User: The target is glutathione peroxidase: MAVKDLVNNSIDENTVTIFSKSWCPHCKAAKALFEAKYPDVQKKIFELDLMDEGAEIQNYLYEKTGQRTVPNVFVKKEHIGGNDDTQAANKSGKLQTLINA
The starting antibody Fv, numbered sequentially along its heavy (H:) and light (L:) chains, is: VH: QVQLVQSGAEVKKPGSSVKVSCKASGYTSTRAIISWVRQAPGQGLEWIGGIVPVSGETNYNAKFQGRVTITVDKSTTTAYMELSSLRSEDTAVYFCARETYGEAYTEDVVWGQGTTVTVSS VL: DIQMTQSPSSLSASVGDRVTITCKASQSIYIYLAWYQQKPGKAPKFLIYAASKRASGVPDRFSGSGSGTDFTLTISSLQPEDFATYFCQQQFSLPLTFGQGTKLEIK

Predicted structure:
Amino acid sequence: MAVKDLVNNSIDENTVTIFSKSWCPHCKAAKALFEAKYPDVQKKIFELDLMDEGAEIQNYLYEKTGQRTVPNVFVKKEHIGGNDDTQAANKSGKLQTLINA
Amino acid sequence: QVQLVQSGAEVKKPGSSVKVSCKASGYTSTRAIISWVRQAPGQGLEWIGGIVPVSGETNYNAKFQGRVTITVDKSTTTAYMELSSLRSEDTAVYFCARETYGEAYTEDVVWGQGTTVTVSS
Amino acid sequence: DIQMTQSPSSLSASVGDRVTITCKASQSIYIYLAWYQQKPGKAPKFLIYAASKRASGVPDRFSGSGSGTDFTLTISSLQPEDFATYFCQQQFSLPLTFGQGTKLEIK
């Protein structure tokens, strides 16, 4: 499966999609937020450093969103951003509104 | 089932280097991280560093930065940890550990049997 | 570096007892905490991950709880094979760090 299809299908098929790296504390903070607040929501998490395609996925995400960094978070097909954006979206109620819609 | 078999005990003089091997056997997952941890006699556990075999990315405890090198040979499924400029304080049992990453967390850790490194004059 | 402080350093208990071991992190590690069991002369054995999830093959008398900075390992009914040293490890930020250990001895 081409990287573009893998990324786009995963975002389309899951309520929450997180592109992450296994050592990254910001990624771990974002994942912890969803575990605590939305434990039963369908999630897909990619650990790019554990994947052969990791760099290619990250390049495609930059092309798609303008974001080079991890975590790179999508909720209900919408690009949320990195960890700071995700925490802010939680605090504002945006994540809950998107997930409930 | 994964098993990790480490190389045998080493007796070293101060100032020398030691290279410990850690060979994986059995089924191995591609979502693995190989870590090295040591335990001085009667002491707790100290993380030295690790390597992600897929990417080759390494991370080291700053305490050992400049003295430690961690590598992997994917063709033999063997990881190596080399520690240089040995001191008596480096006397310890050195363990490798293979961490298997699940969906979001490390979900399994398999340890090698340990390699005793003794540094004495 | 994130410091992990265990309490107590040692304890004595009898078979059948319920014991609780605590681990405190110097800053939030969310739920990224593991517990290990180690017997003399052996490698550590993986018990708990993500603060509360049991590793494969671990008896259900072992349970973990906590988040943030305060974590607990509980053994609900001690068995003879449970006398060992227990370590917590934070898995949130590099360098990965361990607690100093809690030695559980037979009374």

Reply: Every structure and binding outcome here is computed rather than measured.

User: What does L:Y30M + L:Y32Q do?

Reply: L:Tyr30 rests against the target's Ala29 and Ala32, while L:Tyr32 lies along target Lys28 and hydrogen-bonds to its backbone. The mutant greatly underperforms the start, our first reference, in silico. No reliable pose emerges, suggesting that one or both rings help seat the antibody on this helix.

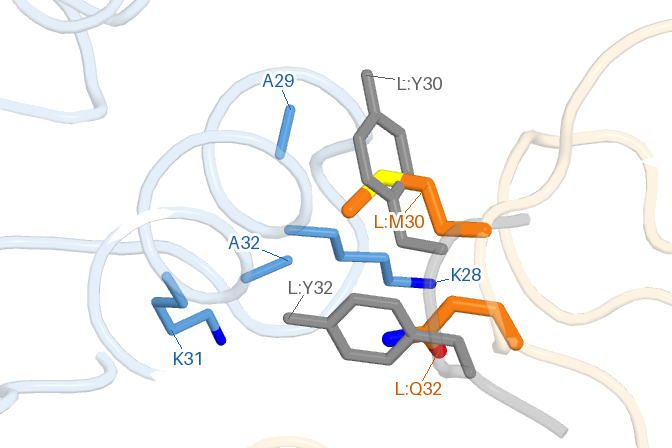
L:Y30M + L:Y32Q, with old side chains gray, new ones orange, and target Lys28, Ala29 and Ala32 blue. Here and below, any dashes link polar atoms that lie close in one sampled model; a bond that most other predictions lack is treated as absent in the text.

User: And L:L96Y?

Reply: L:Leu96 has no consistent target contact. The swap is predicted to improve binding and enters the reference. The longer tyrosine hydrogen-bonds to target Lys28, as the L:Phe92 backbone now does too. Satisfying that lysine's amine probably outweighs some heavy-chain packing lost at target Trp23 and Leu50.

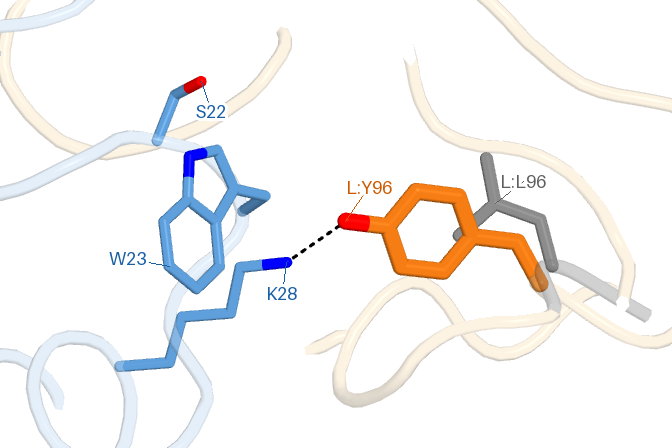
L:L96Y beside target Trp23 and Lys28.

User: What about H:I33L?

Reply: H:Ile33 sits against target Leu50. This mutant underperforms in silico. Leucine only grazes target Ser22 and Leu50, so isoleucine's branching seems to fit the space better.

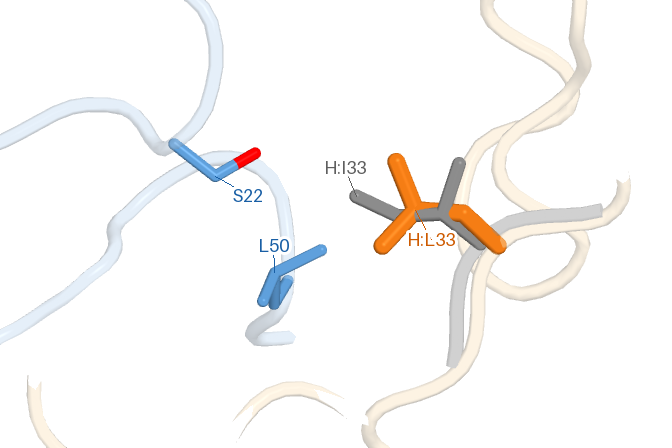
H:I33L with target Ser22 and Leu50.

User: How does H:E103K + H:A104Q fare?

Reply: In CDR-H3, H:Glu103 touches target Ile45, and the H:Ala104 backbone hydrogen-bonds to target Lys31. The pair outperforms the reference in silico and is carried forward. H:Gln104 packs against target Lys31 and Ile45, H:Lys103 brushes Ile45 and Glu47, and H:Ser55 gains a hydrogen bond to the target's Asp49 backbone. Either the added packing or the charge reversal near Glu47 could be responsible.

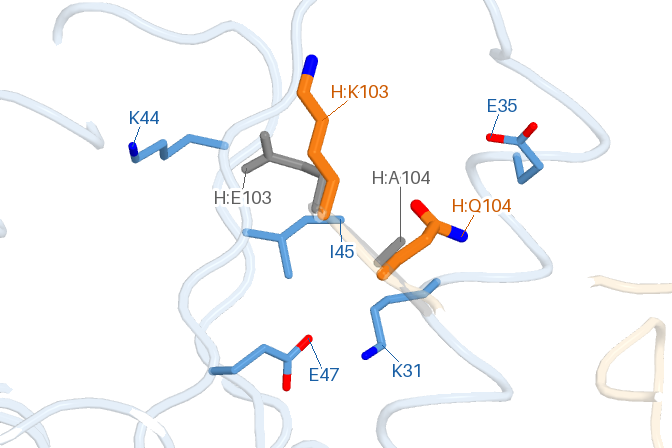
H:E103K + H:A104Q near target Lys31, Ile45 and Glu47.

User: What happens with H:N59L + L:Y32R?

Reply: H:Asn59 skims target Trp23, and L:Tyr32 holds target Lys28 by packing and a hydrogen bond. Predicted binding is severely impaired. The pose shifts, H:Leu59 finds no lasting partner, L:Arg32 scarcely reaches target Lys28 and Lys31, and H:Tyr101 loses its bond to Lys31. A positive charge beside two lysines is a plausible cause, though neither swap is isolated.

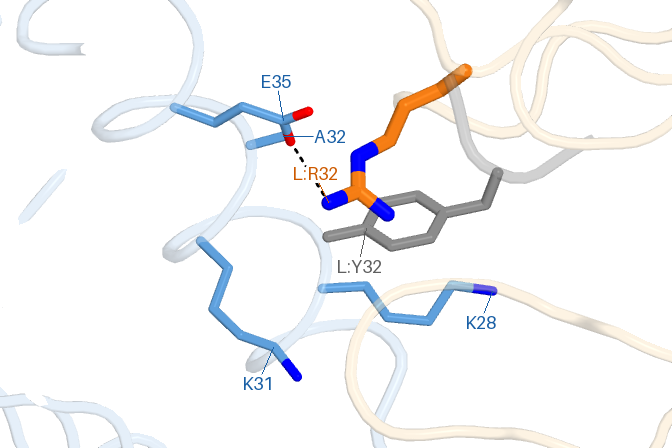
L:Y32R beside target Lys28 and Lys31.

User: And H:Y101W?

Reply: H:Tyr101 contacts target Ser22, Glu47 and Leu50 and hydrogen-bonds to Lys31. Predicted binding hardly changes, so the reference stays. Tryptophan keeps the packing without the hydrogen bond, which appears dispensable.

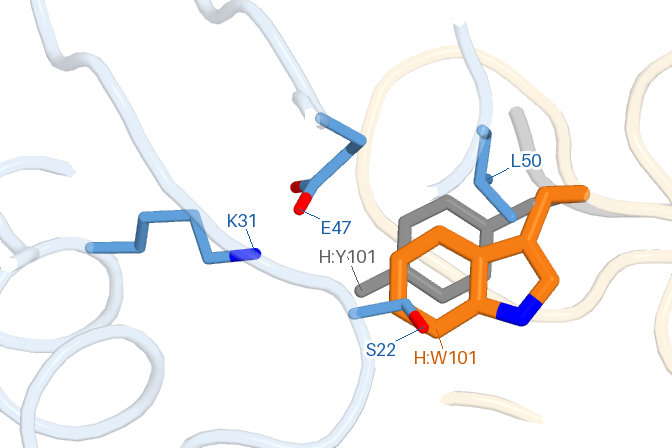
H:Y101W among target Ser22, Lys31, Glu47 and Leu50.

User: What does H:S55G do?

Reply: H:Ser55, in CDR-H2, bonds to the backbone of target Asp49. The mutant roughly matches the reference in silico and is not kept. Glycine gives up the contact, implying that this bond contributes little.

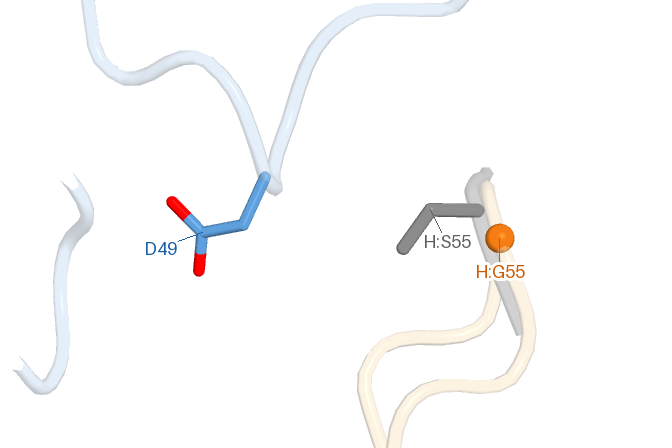
H:S55G next to target Asp49.

User: How about H:V52K?

Reply: H:Val52 leans on target Leu50. Modelled binding is about the same, and valine stays. Lysine touches target Trp23, Asp49 and Leu50 and forms a salt bridge with Asp49. However, the hydrogen bonds from H:Ser55 to Asp49 and H:Glu57 to Trp23 disappear, so gains and losses may cancel.

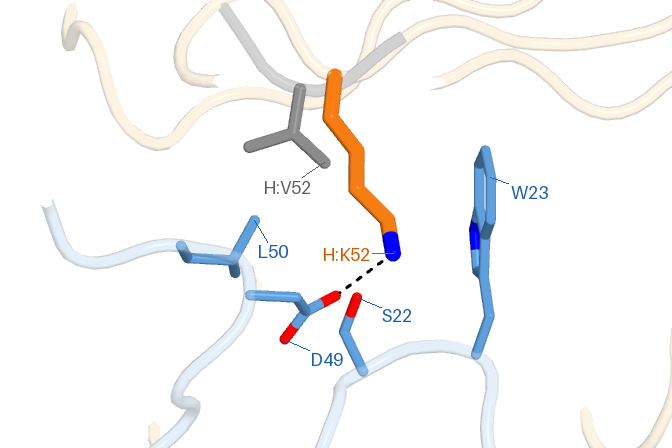
H:V52K with target Trp23, Asp49 and Leu50.

User: And H:V54F + H:Y101R?

Reply: H:Val54 covers target Leu50, Met51 and Asp52, while H:Tyr101 spans Ser22, Lys31, Glu47 and Leu50. Together the swaps are predicted to impair binding. H:Phe54 keeps valine's partners, but H:Arg101 trades tyrosine's contacts for hydrogen bonds to Ser22, and neighboring contacts rearrange around target Trp23. Bulk at H:54 or positive charge near Lys31 might be the cost.

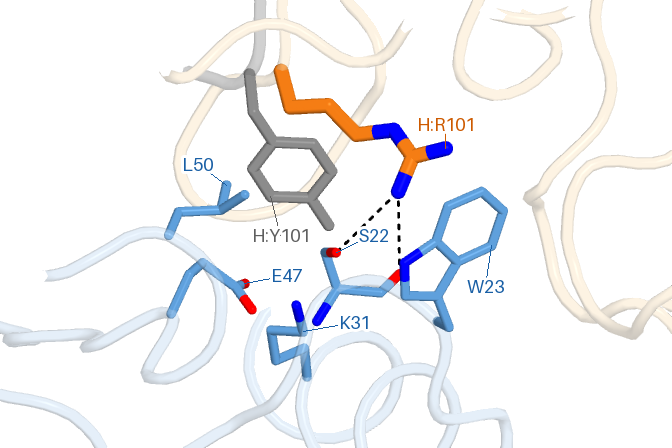
H:Y101R near target Ser22, Lys31 and Glu47.

User: What comes of H:Y105F + L:S93D?

Reply: H:Tyr105 lightly touches target Glu35, and L:Ser93 grazes target Pro25. The computed result is essentially a tie, leaving the reference unchanged. H:Phe105 loses contact while L:Asp93 settles against Pro25, apparently a minor exchange.

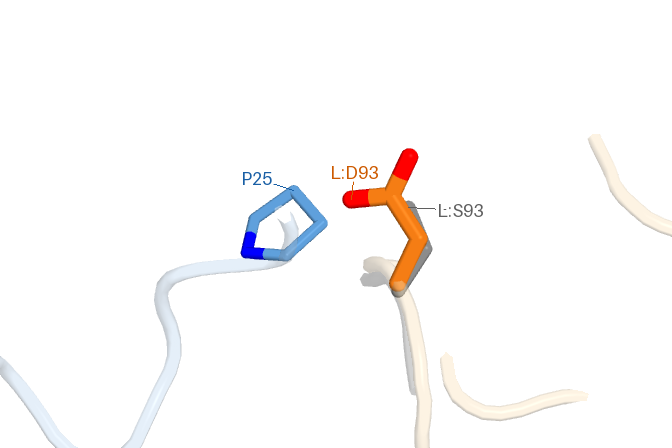
L:S93D beside target Pro25.

User: And H:Q104I?

Reply: H:Gln104 lies against target Lys31 and Ile45. Predicted binding holds level, and glutamine remains. Isoleucine contacts Lys31 and Glu35 instead, suggesting that a nonpolar side chain can pack here comparably.

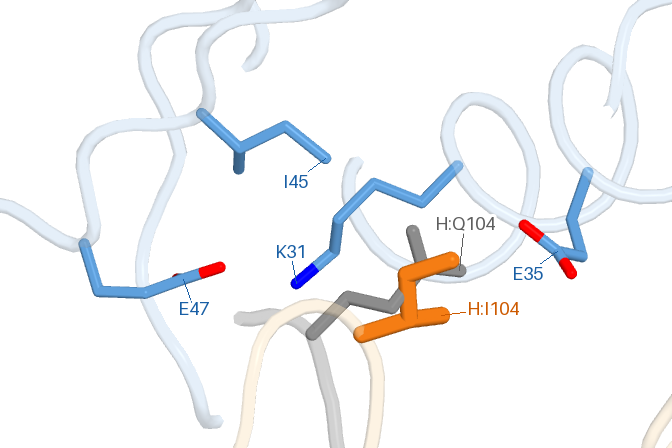
H:Q104I with target Lys31, Glu35 and Ile45.

User: What about H:V52K + L:F92W?

Reply: H:Val52 touches target Leu50. L:Phe92 packs against target Pro25 and Lys28, with its backbone bonded to that lysine. In silico, the mutant underperforms by a wide margin. H:Lys52 again pairs with target Asp49, and L:Trp92 adds target Ala29 to phenylalanine's contacts while L:Tyr30 loses it. Since H:V52K alone is neutral, the tryptophan or the combination is implicated, perhaps through crowding at the helix.

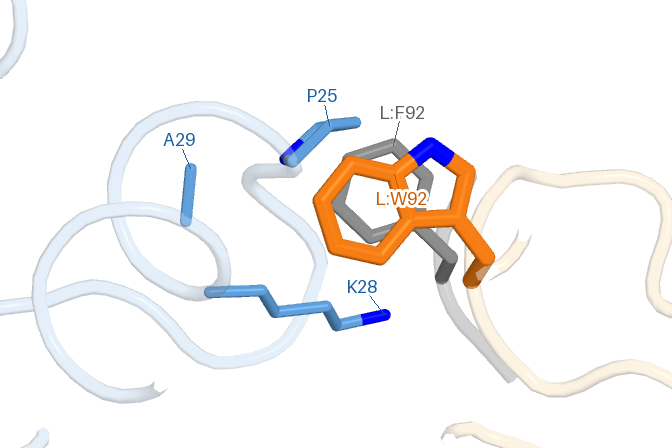
L:F92W against target Pro25, Lys28 and Ala29.

User: How does L:K53R + L:L94T fare?

Reply: L:Lys53 has no regular partner, and L:Leu94 just reaches target Trp23. Binding is predicted to improve, making this mutant the reference. L:Arg53 forms a salt bridge with target Glu35, while L:Thr94, H:Ile33 and H:Val52 all pack against Trp23, although H:Glu57 and L:Phe92 each lose a hydrogen bond. The new charge pair may help, or the smaller threonine may let both chains close around Trp23.

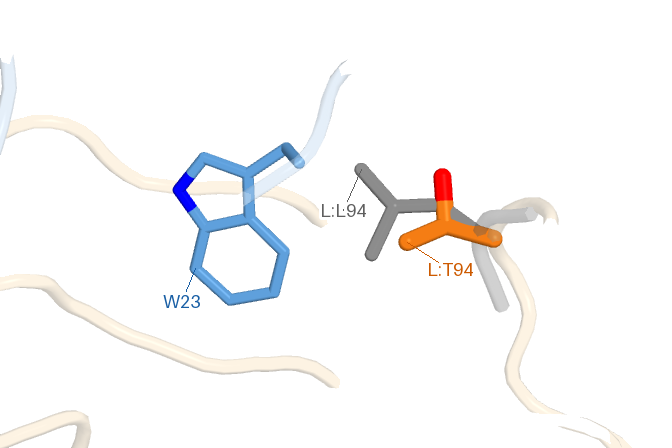
L:L94T beside target Trp23.

User: And H:Y101V?

Reply: H:Tyr101 still contacts target Ser22, Lys31, Glu47 and Leu50. The mutant performs on a par with the reference in silico and is not adopted. Valine retains only Leu50, so the ring's other contacts seem to add little.

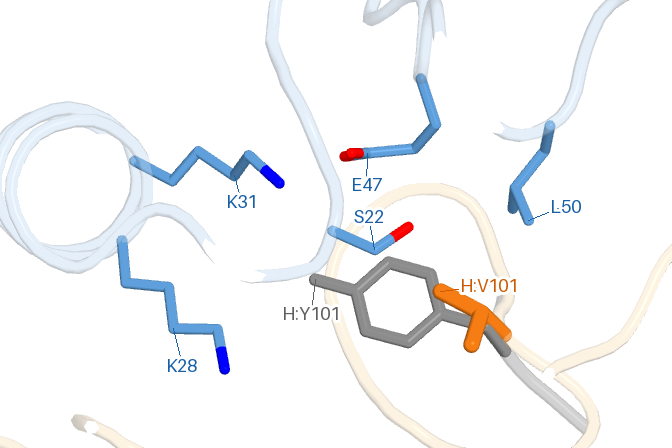
H:Y101V among target Ser22, Lys31, Glu47 and Leu50.

User: What does H:T30S + H:Y101E do?

Reply: H:Thr30 makes no stable contact, and H:Tyr101 has those same four partners. No real change in binding is predicted, so the reference stands. H:Ser30 brushes target Leu50 and H:Glu101 packs against it, again suggesting that H:101 is tolerant.

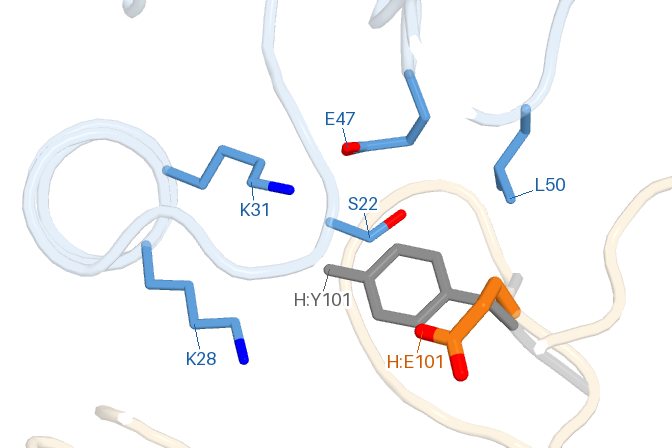
H:Y101E near target Lys31, Glu47 and Leu50.

User: How about H:Q104L + L:T94L?

Reply: H:Gln104 rests on target Lys31 and bonds to its backbone, while L:Thr94 meets target Trp23. This pair underperforms in silico. H:Leu104 touches target Lys31 and Glu35 without the bond. L:Leu94 still contacts Trp23, but H:Ile33 and H:Val52 let go of it. Given the earlier neutral H:Q104I, the return to L:Leu94 is the likelier cause, though it is not isolated.

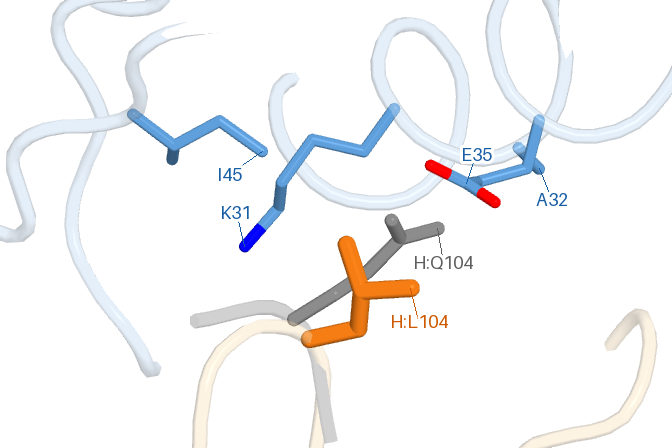
H:Q104L with target Lys31 and Glu35.

User: And H:R31Y + H:V54F?

Reply: Both original residues touch target Leu50, and H:Val54 also reaches Met51 and Asp52. The swaps impair predicted binding. H:Tyr31 keeps Leu50 but H:Phe54 loses it, H:Ser55 leaves target Asp49, and H:Glu57 loses a salt bridge to target Lys21. The phenyl ring may displace CDR-H2, although H:V54F never appears alone.

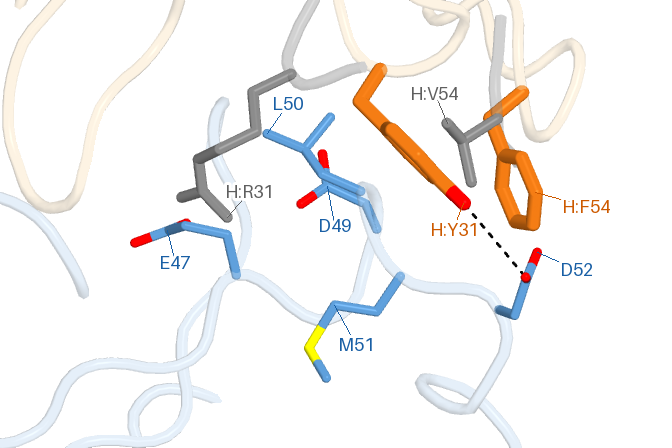
H:R31Y + H:V54F beside target Leu50, Met51 and Asp52.

User: What happens with H:V52H + H:S55W?

Reply: H:Val52 contacts target Trp23 and Leu50, and H:Ser55 touches target Asp49 and bonds to its backbone. Binding is predicted to be sharply impaired. H:His52 takes over that bond, and H:Trp55 covers target Leu50, Met51 and Asp52. Meanwhile H:Val54 loses Leu50 and Met51, and H:Ile33 loses Trp23. The larger side chains probably push aside better-fitting neighbors.

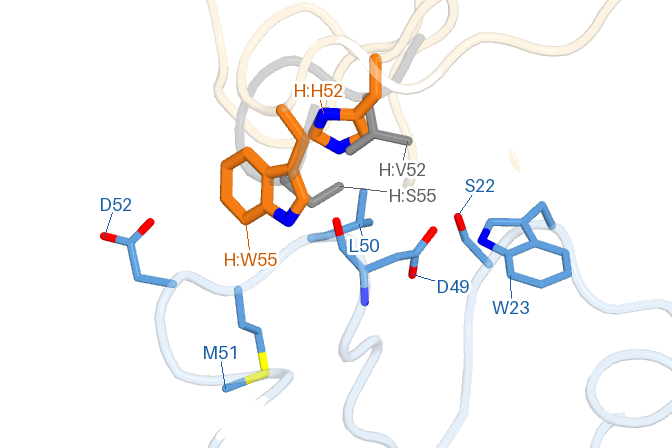
H:V52H + H:S55W with target Trp23, Asp49, Leu50 and Met51.

User: Which design is best overall?

Reply: The one carrying H:E103K + H:A104Q + L:K53R + L:L94T + L:L96Y, which far outperforms the start in silico and has a confidently predicted interface: VH: QVQLVQSGAEVKKPGSSVKVSCKASGYTSTRAIISWVRQAPGQGLEWIGGIVPVSGETNYNAKFQGRVTITVDKSTTTAYMELSSLRSEDTAVYFCARETYGKQYTEDVVWGQGTTVTVSS VL: DIQMTQSPSSLSASVGDRVTITCKASQSIYIYLAWYQQKPGKAPKFLIYAASRRASGVPDRFSGSGSGTDFTLTISSLQPEDFATYFCQQQFSTPYTFGQGTKLEIK

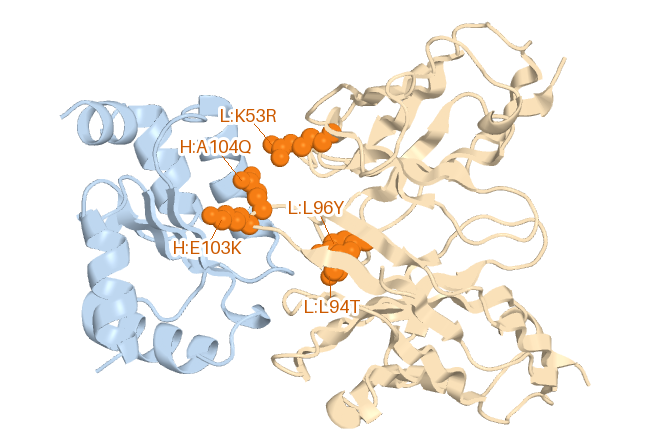
The final complex, with the target pale blue, the binder pale orange and the changed side chains as orange spheres.

User: What does this target want from a binder?

Reply: The predictions favor aromatic packing and hydrogen bonds on the helix around target Lys28, supplied by L:Tyr30, L:Tyr32, L:Phe92 and L:Tyr96. Only L:L96Y shows a benefit as a single swap. Around target Trp23 and Leu50, they favor compact, beta-branched side chains: H:Ile33, H:Val52, H:Val54 and L:Thr94. They also favor the pairs that bring L:Arg53 to target Glu35, H:Lys103 near Glu47 and H:Gln104 against Lys31, with individual credit unresolved.

H:101 accepts quite different side chains despite its broad contacts, and an added salt bridge need not improve predicted binding. The changes to avoid are leucine at H:33 and, judging from paired swaps, replacing L:Tyr32, enlarging L:Phe92 or putting bulky rings into CDR-H2.